The binder covers a compact patch where two helices of the target meet the edge of a sheet. Much of the patch is greasy, with several phenylalanines exposed, but it is rimmed by lysines on one side and carries an acidic residue on the other. The target is a polymerase nucleotidyl transferase domain-containing protein, a member of a broad family whose enzymes transfer nucleotides onto other molecules. Every structure and every binding outcome on this page is calculated by a model, and none has been measured, so whether any of these designs really binds is unknown.

Target sequence: MAAADEILSSIKSQVLAVVPGAKVLLFGSRAYGVPTSESDWDILILTEQPVDSAIKKNIHTNLFPLSVKIGAFINTLTVQKDDWENNPSYYSLHQTVKSRMVQA

Starting design, a 78-residue minibinder: MSEEEEEEALIEKYLALFKENFKRQIRLELRFSGGGDDDDDDDDDDDDDSEDFQRLLAEYIELARPIILELIREARRR

Computed backbone of the complex, before any changes:
Amino acid sequence: MAAADEILSSIKSQVLAVVPGAKVLLFGSRAYGVPTSESDWDILILTEQPVDSAIKKNIHTNLFPLSVKIGAFINTLTVQKDDWENNPSYYSLHQTVKSRMVQA
Amino acid sequence: MSEEEEEEALIEKYLALFKENFKRQIRLELRFSGGGDDDDDDDDDDDDDSEDFQRLLAEYIELARPIILELIREARRR
Repeated sequence: MAAADEILSSIKSQVLAVVPGAKVLLFGSRAYGVPTSESDWDILILTEQPVDSAIKKNIHTNLFPLSVKIGAFINTLTVQKDDWENNPSYYSLHQTVKSRMVQA
Repeated sequence: MSEEEEEEALIEKYLALFKENFKRQIRLELRFSGGGDDDDDDDDDDDDDSEDFQRLLAEYIELARPIILELIREARRR
């Protein structure tokens, strides 16, 4: 099994192929829980550009082969940086991830 | 059975394997894209039936098909 740092680096590379310049952050059990090898990868993606459904789907499908290779599911939340900072819908998640995020 | 029919059967098998992942992804997207007042007052099994959920699931399935096909073909070249 590839080391977690290698897997996260691969996730970052695949995301940046779709949204260059994005900030890629790990959250969820792999960032601050006690993961197993089968635990999901929960990824926060903060983009420079506006996010539409096509970008979200391209990111997910670009990560799909990697999910097959590592035997674990990869879940993404893709948000424009300004929206992340200013939209109240994300404020509860801010509290969870600010102190426990791992930047890729 | 033709090679095309074998490929289609394998595609459907892999789609079934990853269908739960597509659902988890959609739940994540819908949880954070709605307004702030629809949260979690019950534990009913309700969101899988919504029009938005089913539309997104169909879209994820159709995007995955050519990718799975390419993965199958790459595996056969080895």

The starting design places two helices on this patch. In the model, helix 1 runs F18, N21, F22, R24, Q25, L28, E29 and F32 along the target's H60, F64, F73, T76, L77 and Y90, with R24 forming a salt bridge to the target's D40. Helix 2 sets E59, Y60, L63, I67, I68 and L71 against the target helix that carries K57, T61, F64, P65 and V68. The starting design is the first current lead, and each variant below is compared with the lead of its moment.

## F32->T

F32 sits toward the end of binder helix 1, where its ring rests on the target's L77 and Y90. The substitution puts a small, partly polar side chain there.

With F32->T in place, the binder appears to underperform the current lead, and the predicted drop is large. The lead is unchanged. The model gives no reliable placement for T32, so its contacts can't be read. A likely reason is that threonine is too small to replace the greasy surface of the ring.

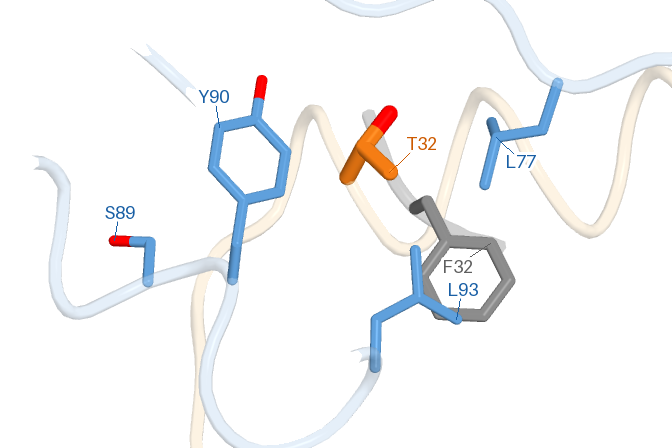
F32->T on the binder, with the old side chain in gray, the new one in orange and the target's L77, S89, Y90 and L93 in blue. Dashes in these pictures mark polar contacts in a single prediction; some don't hold up in repeat predictions, and the text doesn't count them.

## I67->Q

I67 lies in the middle of binder helix 2 and touches the target's T61, F64 and P65. Glutamine is similar in length but polar.

The I67->Q substitution is predicted to reduce affinity for the target, so the lead stays as it is. The position of Q67 is not modelled with confidence. The loss may reflect a polar amide facing F64 and P65, which offer it little in return.

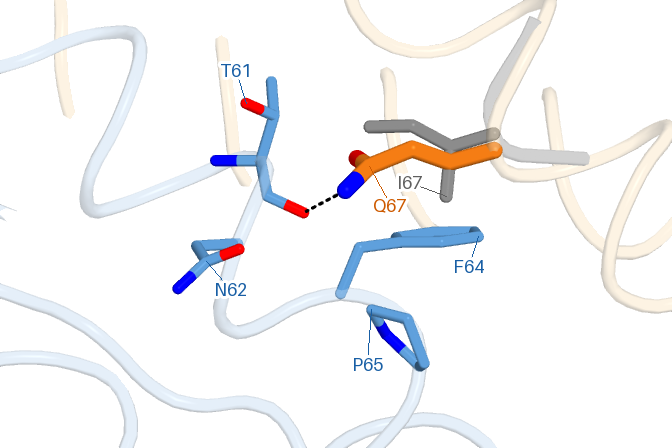
I67->Q on the binder, beside the target's T61, N62, F64 and P65.

## E59->Q + L63->K

Both residues are on binder helix 2. E59 forms a salt bridge with the target's K57, and L63 lies against K57 and T61. The variant removes the negative charge at 59 and introduces a positive one at 63.

In terms of predicted binding, E59->Q + L63->K is a step backward from the current lead, which is kept. Neither new side chain has a dependable pose. Losing an attraction to K57 while adding a like charge near it is a plausible cause, though the pair can't be separated here.

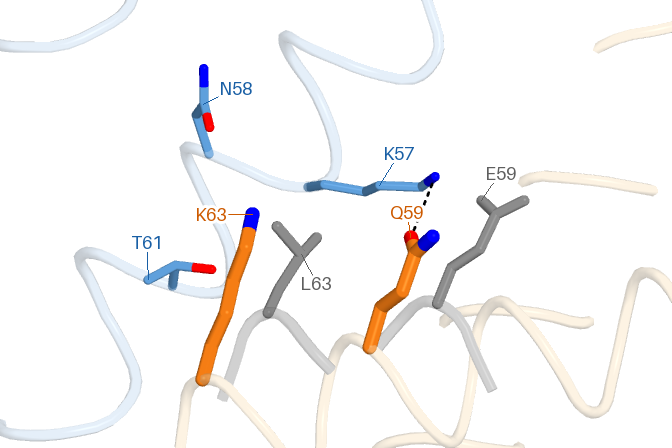
E59->Q and L63->K on the binder, near the target's K57, N58 and T61.

## F32->L

This variant returns to F32 and its contacts with the target's L77 and Y90. Leucine keeps the greasy character but loses the aromatic ring.

F32->L seems to diminish predicted affinity, and the lead doesn't change. The model is unsure where L32 goes. Hydrophobicity alone is apparently not enough here, and the bulk or aromaticity of the ring probably matters too.

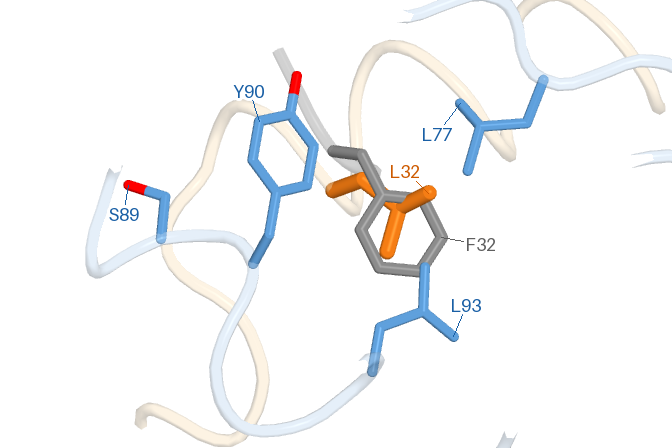
F32->L on the binder, with the target's L77, S89, Y90 and L93.

## R24->K + I68->R

R24, on helix 1, holds the salt bridge to the target's D40. I68, on helix 2, rests on the target's F64. The first substitution keeps a positive charge, while the second replaces a greasy side chain with a charged one.

What R24->K + I68->R does to predicted binding is weaken it, so neither change is carried forward. Both new side chains are placed without confidence. A charge at 68 would suit F64 poorly, but the variant doesn't show how much of the loss belongs to either substitution.

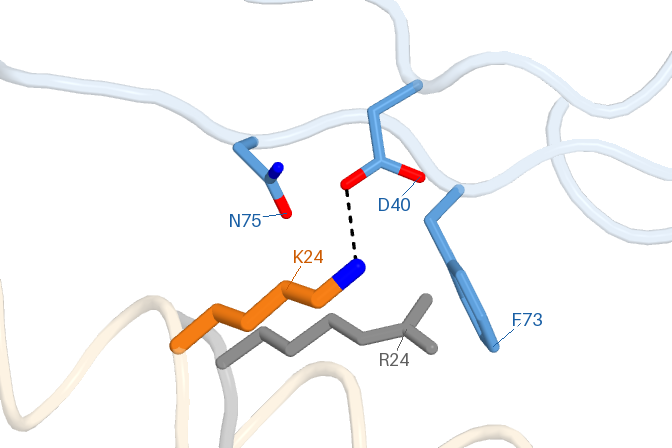
R24->K on the binder, beside the target's D40, F73 and N75.

## E29->I

E29 is on helix 1, against the target's K56. Isoleucine trades its negative charge for a branched, greasy side chain.

In comparison to the current lead, the binder carrying E29->I shows a predicted loss of affinity for the target. The lead remains in place. I29 has no trustworthy pose, but an uncharged side chain can't offer K56 the attraction that glutamate can, which may account for the result.

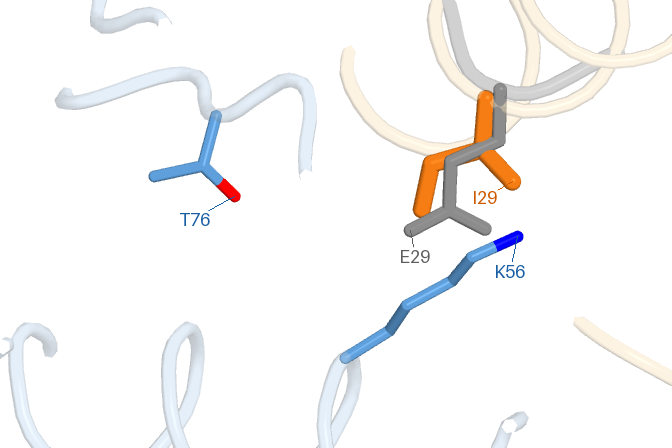
E29->I on the binder, laid onto the earlier design's pose, with the target's K56 and T76.

## F32->H

Here F32, still resting on the target's L77 and Y90, becomes histidine. The new side chain is also a ring, but a smaller and more polar one.

With F32->H in place, the binder appears, in the model, to underperform the current lead, which carries on unaltered. H32 can't be positioned reliably. Its polarity is a reasonable suspect, since L77 is purely greasy.

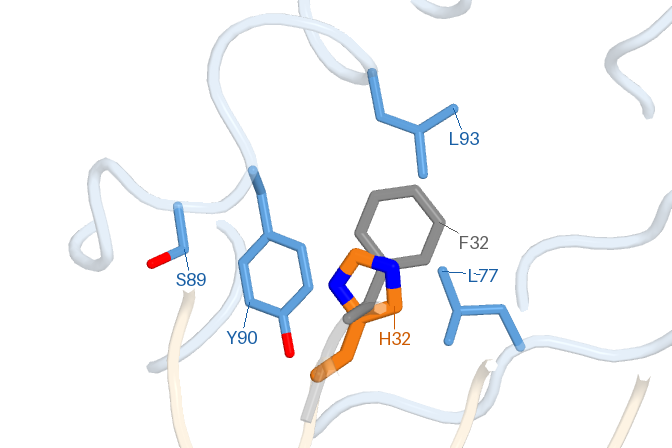
F32->H on the binder, near the target's L77, S89, Y90 and L93.

## L63->V

L63, on helix 2, lies against the target's K57 and T61. Valine is also greasy, but slightly smaller.

The L63->V substitution is predicted to enhance affinity for the target, and this variant becomes the current lead. V63 keeps both contacts. Elsewhere, Y14 now reaches the target's V68, L17 reaches F64 and F18 reaches H60, while F18 leaves V68 and F73 and N21 loses its hydrogen bond to N75. The smaller side chain may let the helices settle differently, although that is only an inference from these shifts.

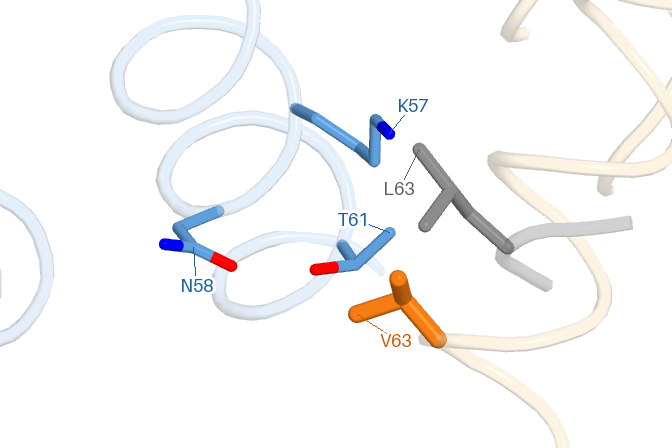
L63->V on the binder, with the target's K57, N58 and T61.

## E59->L

In the new lead, E59 still pairs with the target's K57 through a salt bridge. Leucine is about as bulky but has no charge.

In terms of predicted binding, E59->L is a step backward from the current lead, so E59 stays. L59 still touches K57, but without the salt bridge. The whole pose also shifts: Y14, L17 and F18 give up the contacts they gained with V63, and F22 moves onto H60 and F64. The lost charge pairing is the simplest explanation.

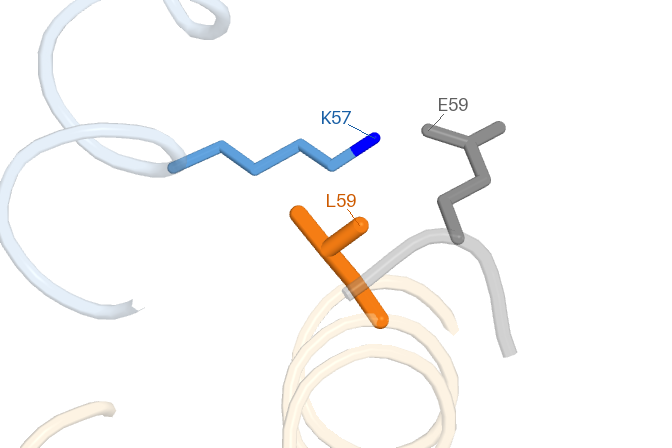
E59->L on the binder, beside the target's K57.

## F22->Y

F22 is on helix 1 and, in the current lead, has only a light contact with the target's H60. Tyrosine keeps the ring and adds a hydroxyl group.

F22->Y seems to diminish predicted affinity, and by a large amount. The lead holds. Y22 has no confident placement, and the slight contact made by F22 doesn't explain so large a drop.

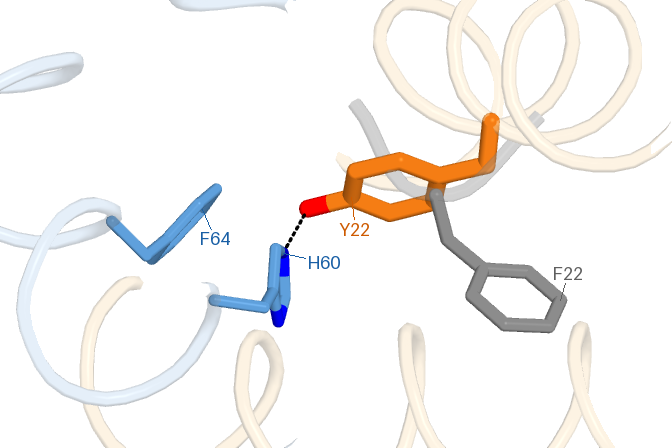
F22->Y on the binder, near the target's H60 and F64.

## F32->Y

In the current lead, F32 touches the target's L77, Y90 and L93. Tyrosine again keeps the ring and adds a hydroxyl.

What F32->Y does to predicted binding is leave it about as it was. The substitution isn't adopted, and F32 remains in the lead. Y32 touches the same three residues, which suggests that a full-sized aromatic ring is the feature that counts.

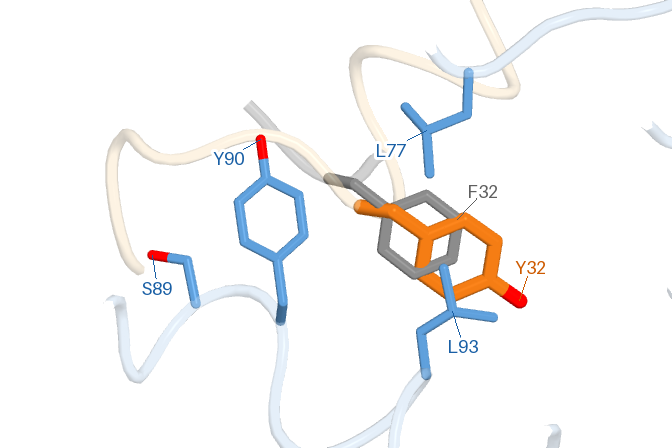
F32->Y on the binder, with the target's L77, S89, Y90 and L93.

## F32->Q

The same F32, with the same three contacts, now becomes glutamine, which is flexible, polar and has no ring.

In comparison to the current lead, the binder carrying F32->Q shows a large predicted loss of affinity for the target. The lead is kept. Q32 is not placed with confidence, and a polar chain is probably a poor partner for L77 and L93.

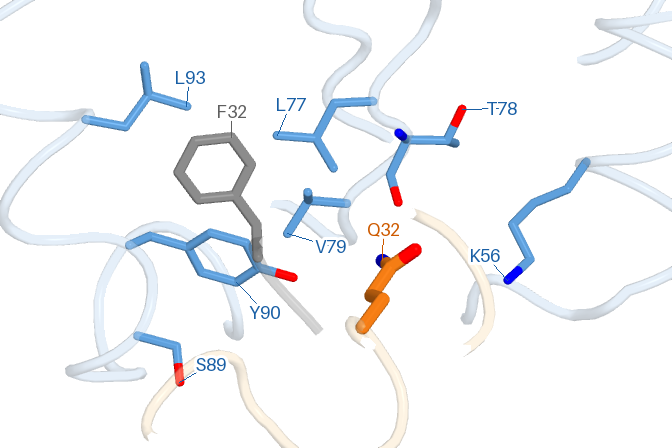
F32->Q on the binder, laid onto the earlier design's pose, around the target's K56, L77, T78, V79, S89, Y90 and L93.

## I67->T

In the current lead, I67 on helix 2 touches only the target's P65. Threonine is smaller and carries a hydroxyl group.

With I67->T in place, the binder appears to outbind the current lead in the model, and it takes over as the lead. T67 touches T61 as well as P65, and L28 gains F27. In exchange, F18 leaves T61, N21 leaves H60 and the E29 salt bridge with K56 is lost. A compact, mildly polar side chain may suit T61 and P65 better than the longer glutamine tried earlier.

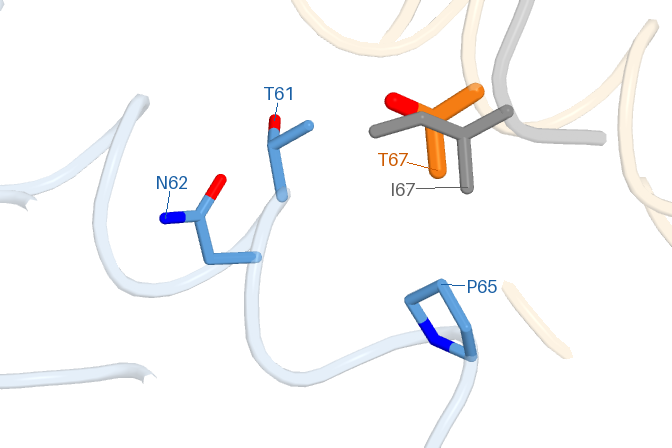
I67->T on the binder, beside the target's T61, N62 and P65.

## F32->L + V63->I

F32, on helix 1, now touches the target's L77 and L93, and V63, on helix 2, touches K57. Both replacements are greasy: one loses a ring, and the other adds a little bulk.

The F32->L + V63->I substitution is predicted to reduce affinity for the target by a large margin, so both F32 and V63 remain. Neither new side chain is confidently placed. Loss of the ring probably contributes, since F32->L also looks weaker by itself in the starting design, but the share due to I63 is unknown.

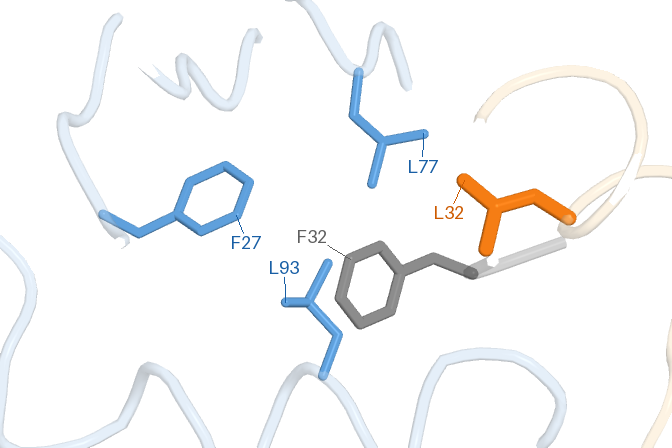
F32->L on the binder, laid onto the earlier design's pose, with the target's F27, L77 and L93.

## A64->L

A64 is a small residue on helix 2 that touches the target's T61. Leucine is much larger.

In terms of predicted binding, A64->L is a step backward from the current lead, and a large one. A64 is retained. L64 touches F64 as well as T61, and L28 gains L77, but T67 loses T61. The added bulk may crowd a tight spot, so that extra contacts don't pay for themselves.

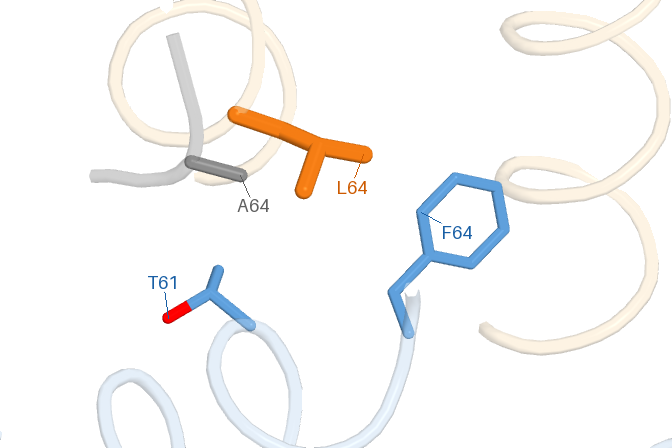
A64->L on the binder, near the target's T61 and F64.

## N21->A + L28->F

Both residues are on helix 1. N21 touches the target's F73, while L28 touches F27, N75 and T76. One side chain shrinks and loses its polarity, and the other gains a ring.

N21->A + L28->F seems to enhance predicted affinity, and the variant becomes the current lead. A21 touches F64 and F73, and F28 adds D42 and L77 to the contacts L28 had. Less polarity beside the phenylalanines and a broader greasy surface at 28 could both help, but the gain can't be divided between them.

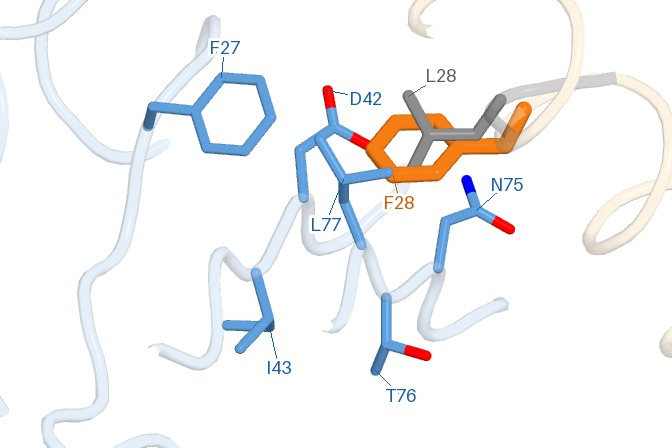
L28->F on the binder, with the target's F27, D42, I43, N75, T76 and L77.

## The overall best

The last variant is the best overall. It carries N21->A, L28->F, L63->V and I67->T, and its predicted binding is far stronger than that of the starting design. The model is confident in its interface.

Final design: MSEEEEEEALIEKYLALFKEAFKRQIRFELRFSGGGDDDDDDDDDDDDDSEDFQRLLAEYIEVARPTILELIREARRR

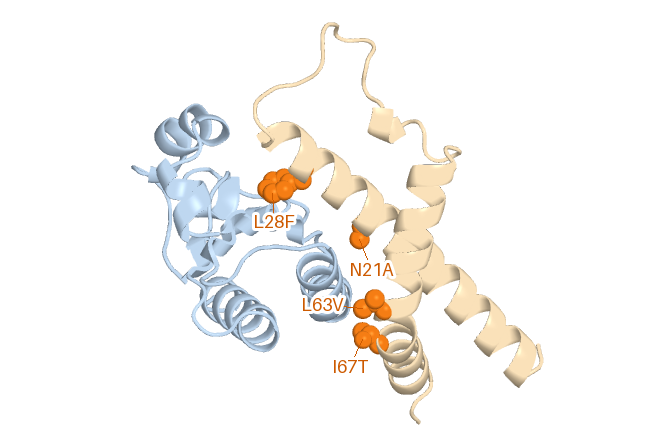
The whole final complex, with the target in pale blue, the binder in pale orange and the side chains that differ from the start as orange spheres.

## What this target wants from a binder

The predictions favor a greasy, aromatic helix 1. Position 32 needs a full-sized ring against L77 and L93: phenylalanine and tyrosine look equivalent, while threonine, leucine, histidine and glutamine all look weaker. Phenylalanine at 28 and alanine at 21 are favored as a pair, not proven singly. F22 is best left alone, though the contacts don't say why.

Charge matters at the rim. The predictions favor glutamate at 59 and 29, facing K57 and K56, and losing either charge is a likely cost. R24 pairs with D40, but lysine there was tried only alongside another change, so its own effect is open.

Helix 2 seems to want compact side chains where it meets the target's helix: valine at 63, alanine at 64 and threonine at 67. The things to avoid are leucine at 64, glutamine at 67 and, with less certainty, a positive charge at 63 or 68. More contacts don't guarantee stronger predicted binding, as A64->L shows.